Q: The target is a bacterial PD(D/E)XK endonuclease domain-containing protein, with this sequence: MGLTGEYAVASELCKRGYYAQLTLGNHKKTDLIVEYPLTESERRLFRVSVKSKTGRTWPKVTGIWEKGDLLVFVDFHKKLDDERPDFYVLNVKAWKKVARALQKTKNNGAKIDTTNTLHWEGWYGCSVGVEDVKHCKDSWPNERLRARRHKSRQLD

The starting nanobody is: QVKLEESGGGLVQAGGSLRLSCAASERSVLRYPMAWFRQAPGAEREFVAVIDLVFELTYYADSVKGRFTISRDNAKVTVYLQMNNLKREDTAVYFCAVMVRGGTVTRPENYDYWGQGTQVTVSS

Backbone model:
Amino acid sequence: MGLTGEYAVASELCKRGYYAQLTLGNHKKTDLIVEYPLTESERRLFRVSVKSKTGRTWPKVTGIWEKGDLLVFVDFHKKLDDERPDFYVLNVKAWKKVARALQKTKNNGAKIDTTNTLHWEGWYGCSVGVEDVKHCKDSWPNERLRARRHKSRQLD
Amino acid sequence: QVKLEESGGGLVQAGGSLRLSCAASERSVLRYPMAWFRQAPGAEREFVAVIDLVFELTYYADSVKGRFTISRDNAKVTVYLQMNNLKREDTAVYFCAVMVRGGTVTRPENYDYWGQGTQVTVSS
């Protein structure tokens, strides 16, 4: 399911005009590289981490920390084969807020390190639920086509 | 249907400062790159700066780097351009723009919505 989530995220980014490629060799944190074109000859590379689930939570989530990093959660839970997954898109600023909120609600002495990762008592990473990230649903860059879908429903 | 309104232009002496504002009519623009371009008489529109909240990117033309700062106030749906140490070469009409379709962020033809522009004139 992890590879399925990575391709799903790559598809959504490419649909929106970004060049997104999967990394080879299972880079520790980076599942995709995104090219952001600045000029004809200059581009910026951004890292994208993908976490997928078929159950209720995303287990052992680690943080993102460099400007331009994205963390994308993919939810296949209770989705039929002909249904799209749900996506939750976080940049570093958004993830920091989620991590702080999780630290408070866990109330177990968890600390947040320089990678914005919760850890405690031999555990590294945290469990994330949909409620923790629902405010980031479909927070993709460049969402040019979604307004047409809503308009179509109203006219029929 | 996005409307952009620039303000804050005017006459300023060389070495002075101005802050331009660009107010957007719709909060949906917060998910898109927003940029400032400028156009001097007889010239093509020139890229100045861009901000992208999703990728946490700011990028500047070399001619303004270190002197200009682009920022955004999400509550007011407003983009700012703080212009310090202004030079005569900075005299131009300044335009705010939003990129919806994607592409190279420094190319004006990739921007879908534009404001009317605000004049900046640097004397001496």

A: All structures and binding effects discussed here are computed, and none is measured.

Q: Numbering each chain sequentially, what does Y59W do in the nanobody's CDR2?

A: It is expected to hurt badly. Tyrosine rests against target L38 and E42 and hydrogen-bonds to E42. Tryptophan is bulkier and lacks the hydroxyl, so it probably fits this site poorly. The nanobody binds differently in the model, with W59 against target E121.

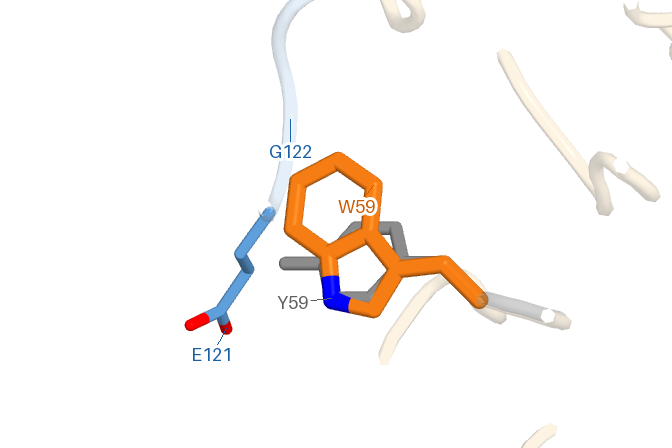
Y59W near target E121 and G122, with the old side chain gray, the new one orange and target residues blue. The close-ups each come from a single predicted structure, whose polar contacts are dashed; a bond that most other predictions lack is treated as absent in the text.

Q: What about P33I/R101S/R107K, spanning CDR1 and CDR3?

A: This candidate scores far below the parent sequence. Originally P33 grazes target Y36, R101 lies against target R144 with a backbone hydrogen bond, and R107 forms a salt bridge with target E40. The candidate cannot be placed reliably, so the loss can't be traced to one mutation.

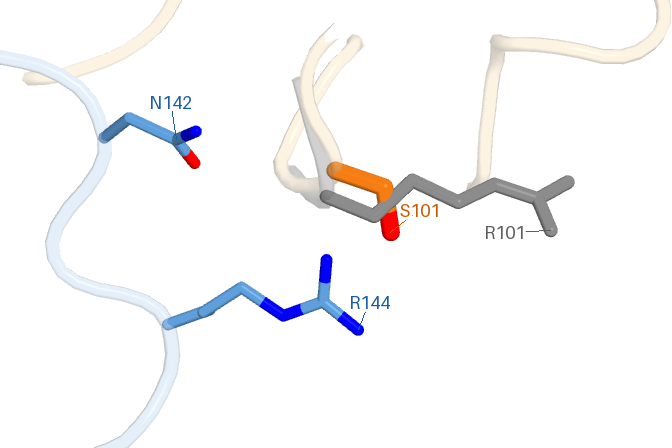
R101S overlaid on the parent's pose, with target N142 and R144.

Q: How does F55I in CDR2 fare?

A: It is predicted to be strongly deleterious. The phenylalanine sits among target Y18, V34, Y36, F46, L70 and P141, a largely hydrophobic pocket that smaller, branched isoleucine presumably cannot fill. The nanobody shifts, I55 meets target K111 and H119, and L53 loses its backbone hydrogen bond to target N91.

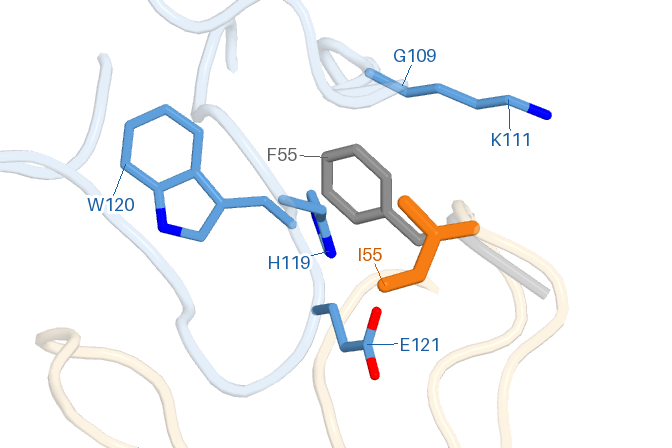
F55I with target K111, H119, W120 and E121.

Q: And L30R in CDR1?

A: It is predicted to improve binding, and the candidate becomes the parent sequence. Neither leucine nor arginine touches the target consistently here, but neighboring R31 gains a hydrogen bond to the backbone of target W140. The benefit may be indirect, through how the loop sits.

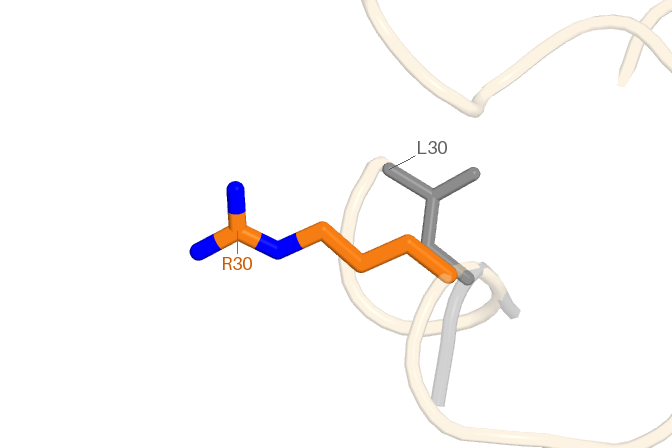
L30R, with no target residue near enough to show.

Q: With R30 in place, what happens with Y32D?

A: It is predicted to be very harmful. This CDR1 tyrosine lies against target P141, N142 and E143, whereas the aspartate version has no dependable binding position. Aspartate gives up the ring's broad surface and may also be repelled by E143.

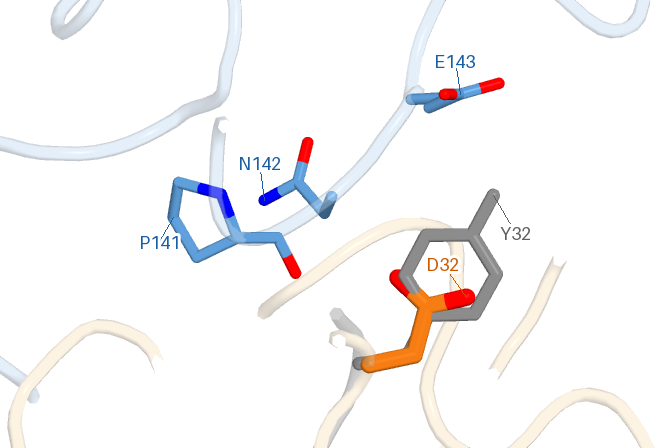
Y32D overlaid on the parent's pose, with target P141, N142 and E143.

Q: What is the prediction for L57P/V100P/G103V?

A: The combination is expected to hurt severely, and its placement is uncertain. In the parent, L57 of CDR2 nestles against target Y36, L38, R44 and F46. In CDR3, V100 makes a backbone hydrogen bond with target E143, and G103 skims target P37 and R144. Proline restricts the backbone and cannot donate a hydrogen bond, so either proline could be disruptive, though neither is isolated.

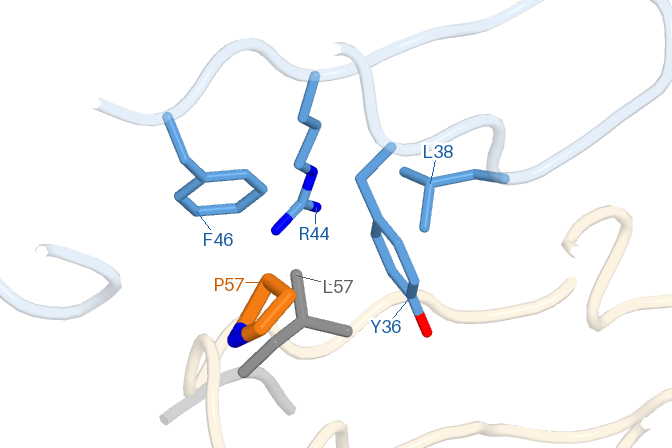
L57P with target Y36, L38, R44 and F46.

Q: How does V54T in CDR2 compare?

A: It scores below the parent sequence. Valine contacts target L70 and P141, while threonine ends up against target T114 in another binding arrangement. A hydroxyl may suit that nonpolar spot less well than a methyl, at least in this parent.

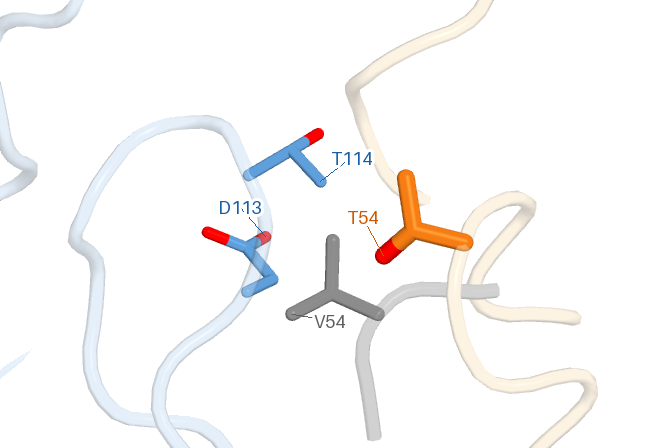
V54T with target D113 and T114.

Q: What about V54S/V100R/T104V?

A: It is predicted to impair binding. Serine at 54 keeps target P141 but loses L70. R100 trades valine's backbone bond with target E143 for glancing contacts, and V104 keeps target T39 but loses P37. Binder Y32 gains a hydrogen bond to the E143 backbone, while R31 loses its bond to W140. Thinner packing may be responsible, but the three effects can't be separated.

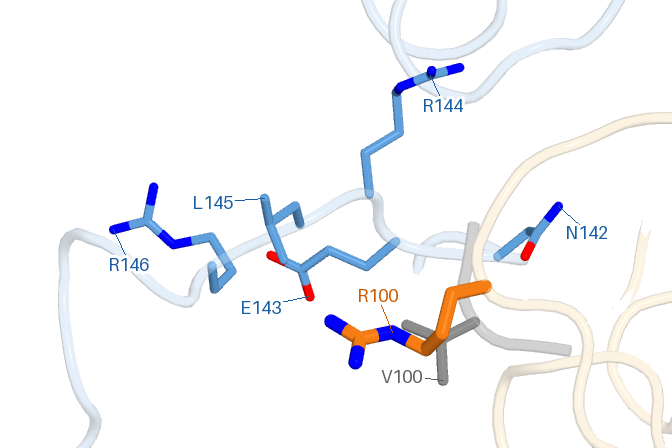
V100R beside target residues N142 through R146.

Q: And V100R/G102V/G103R, all in CDR3?

A: This set is predicted to be deleterious. R100 again loses the backbone bond to target E143, and R103, like glycine, only brushes target P37. V102 replaces light contact with packing against target Y18, Y36 and P37, and CDR1 gains hydrogen bonds to the target backbone. However, binder R101 now sits near target R144, and repulsion between them may offset those gains.

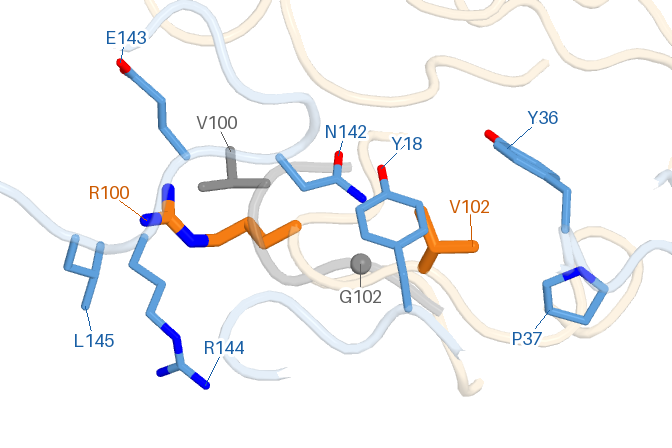
G102V and V100R with target Y18, Y36, P37 and N142 through L145.

Q: What does Y32N do?

A: It scores far below the parent sequence. Tyrosine's contacts with target P141, N142 and E143 give way to a complex that cannot be modelled with confidence. Since asparagine is uncharged, repulsion alone can't explain both results at this position, and the missing ring is the likelier cause.

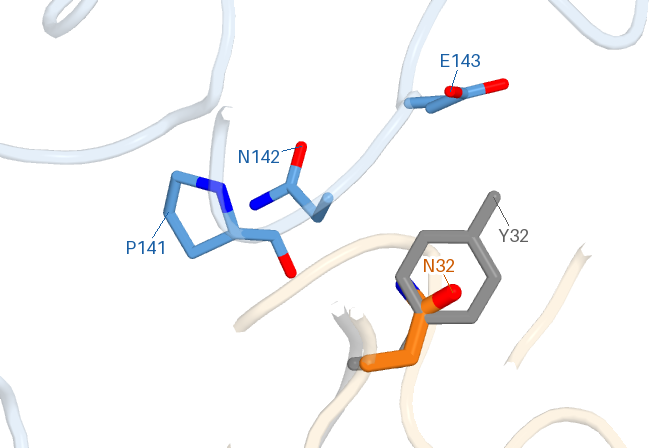
Y32N overlaid on the parent's pose, with target P141, N142 and E143.

Q: What about R31G next door?

A: It is expected to hurt. Arginine touches target S139, hydrogen-bonds to the W140 backbone and forms a salt bridge with E143. Glycine only grazes target P141 and N142. The nanobody shifts, gaining a salt bridge from its E26 to target R148 but losing the backbone bonds of L53 and V100. A side chain at 31 may help hold the loop in position.

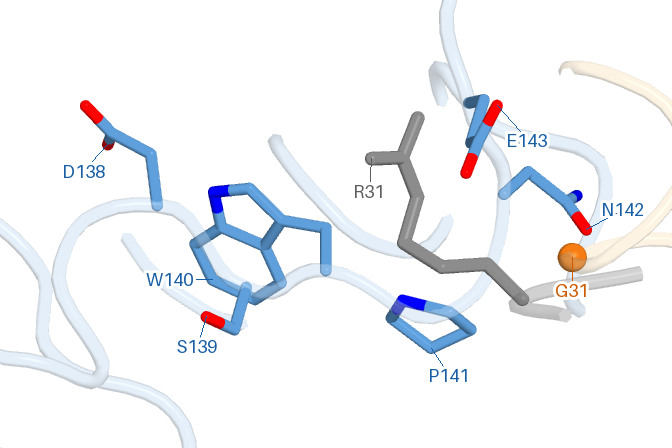
R31G beside target residues D138 through E143.

Q: How does R31L/L53D/V100R come out?

A: It is predicted to be beneficial and is carried forward as the parent sequence. L31 keeps contact with target S139 and forms a backbone hydrogen bond with N142, so arginine's salt bridge appears dispensable. In CDR2, D53 retains leucine's backbone bond to target N91, and E56 gains a bond to the target K93 backbone. R100 gives up the E143 bond and just brushes N142. No single mutation can take the credit, and V100R also appears in two lower-scoring candidates.

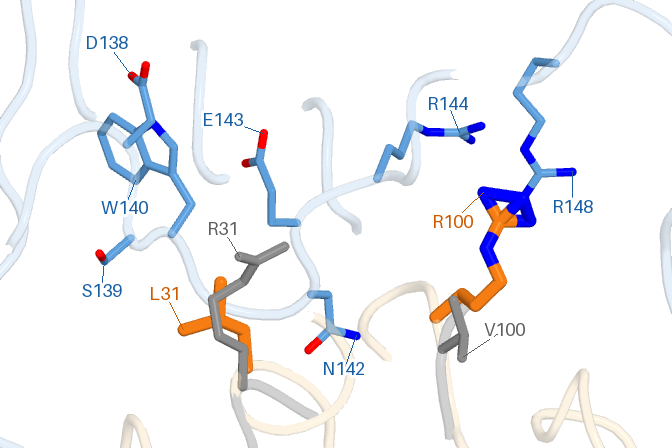
R31L and V100R with target S139, W140, N142, E143 and R144.

Q: From there, what does D53R/E56D/R100S do?

A: It is predicted to impair binding sharply. R53 keeps the backbone bond to target N91, and S100, like arginine, makes only marginal contact. The clearest change is at 56: glutamate lies against target N91 and hydrogen-bonds to the backbone of V92 and K93, whereas aspartate touches K67 instead. Its shorter reach is a plausible cause, though the charge reversal at 53 could also matter.

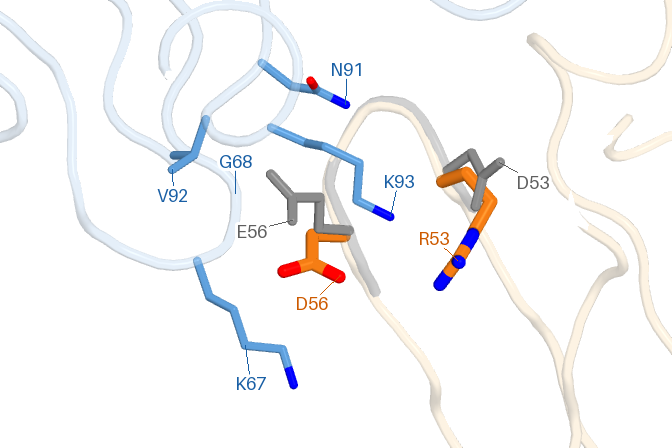
E56D and D53R with target K67, G68, N91, V92 and K93.

Q: And V54T/G103R/T104V?

A: It is predicted to be neutral, so the parent sequence stays. T54 keeps valine's contact with target P141 and backbone bond to N91, and also touches L70. Position 103 still skims target P37, and 104 still rests on T39. V54T scores lower on its own in the earlier parent, so its effect seems to depend on the surrounding sequence.

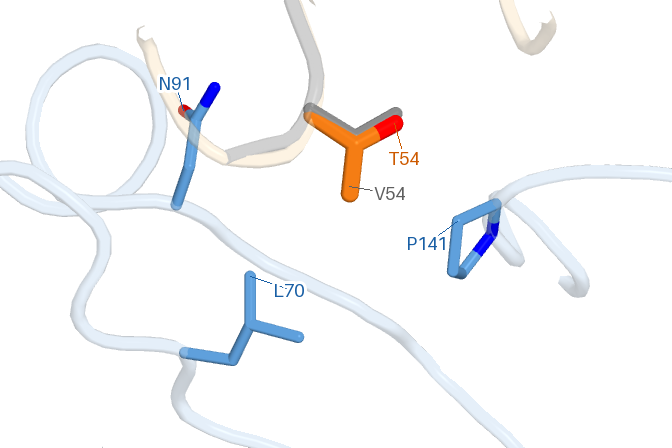
V54T with target L70, N91 and P141.

Q: What is the outcome for G102P in CDR3?

A: It is predicted to be harmless, with no clear gain, and is not kept. Glycine's backbone hydrogen bond with target R16 is replaced by proline packing against R16, G17, Y18 and N142, while binder V105 gains a backbone bond with target L38. These changes may roughly cancel.

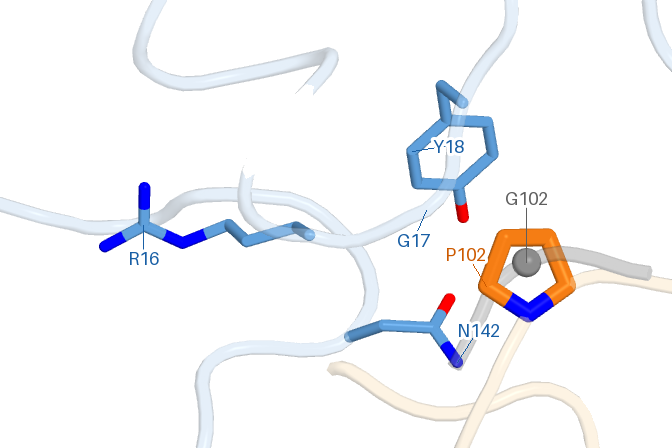
G102P with target R16, G17, Y18 and N142.

Q: Which design is best overall?

A: The one carrying L30R/R31L/L53D/V100R, which scores far above the starting nanobody and has a confidently predicted interface: QVKLEESGGGLVQAGGSLRLSCAASERSVRLYPMAWFRQAPGAEREFVAVIDDVFELTYYADSVKGRFTISRDNAKVTVYLQMNNLKREDTAVYFCAVMRRGGTVTRPENYDYWGQGTQVTVSS

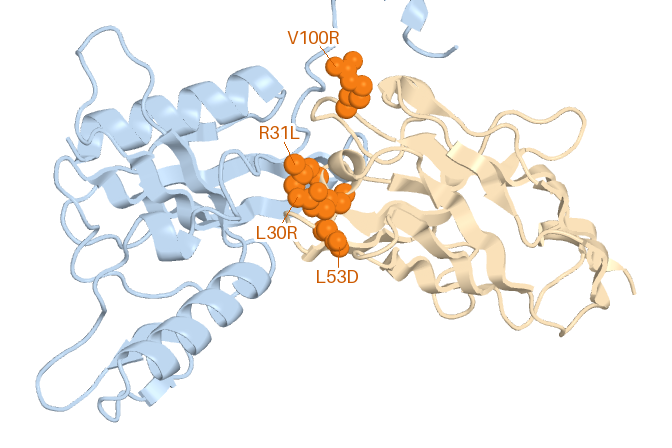
The final complex, with the target pale blue, the nanobody pale orange and side chains that differ from the start as orange spheres.

Q: What does this target want from a binder?

A: The predictions favor an interface centered on CDR2. Phenylalanine at 55 fills the target's hydrophobic pocket, leucine at 57 covers target Y36, L38 and F46, and tyrosine at 59 bonds to target E42. D52 hydrogen-bonds to target Y36, glutamate at 56 reaches the target backbone at V92 and K93, and positions 53 and 54 hold target N91 through their backbones.

In CDR1, they favor tyrosine at 32 against target N142 and E143, arginine over leucine at 30, and leucine or arginine at 31. In CDR3, V105 and T106 pair with the target backbone at P37 and L38, and R107 forms a salt bridge with target E40, though none of these three is varied alone. Positions 102 to 104 appear more tolerant in the final design.

The predictions argue against isoleucine at 55, tryptophan at 59, small polar residues at 32 and glycine at 31. Prolines at 57 and 100 and aspartate at 56 are also suspect, but that evidence comes only from combined mutations.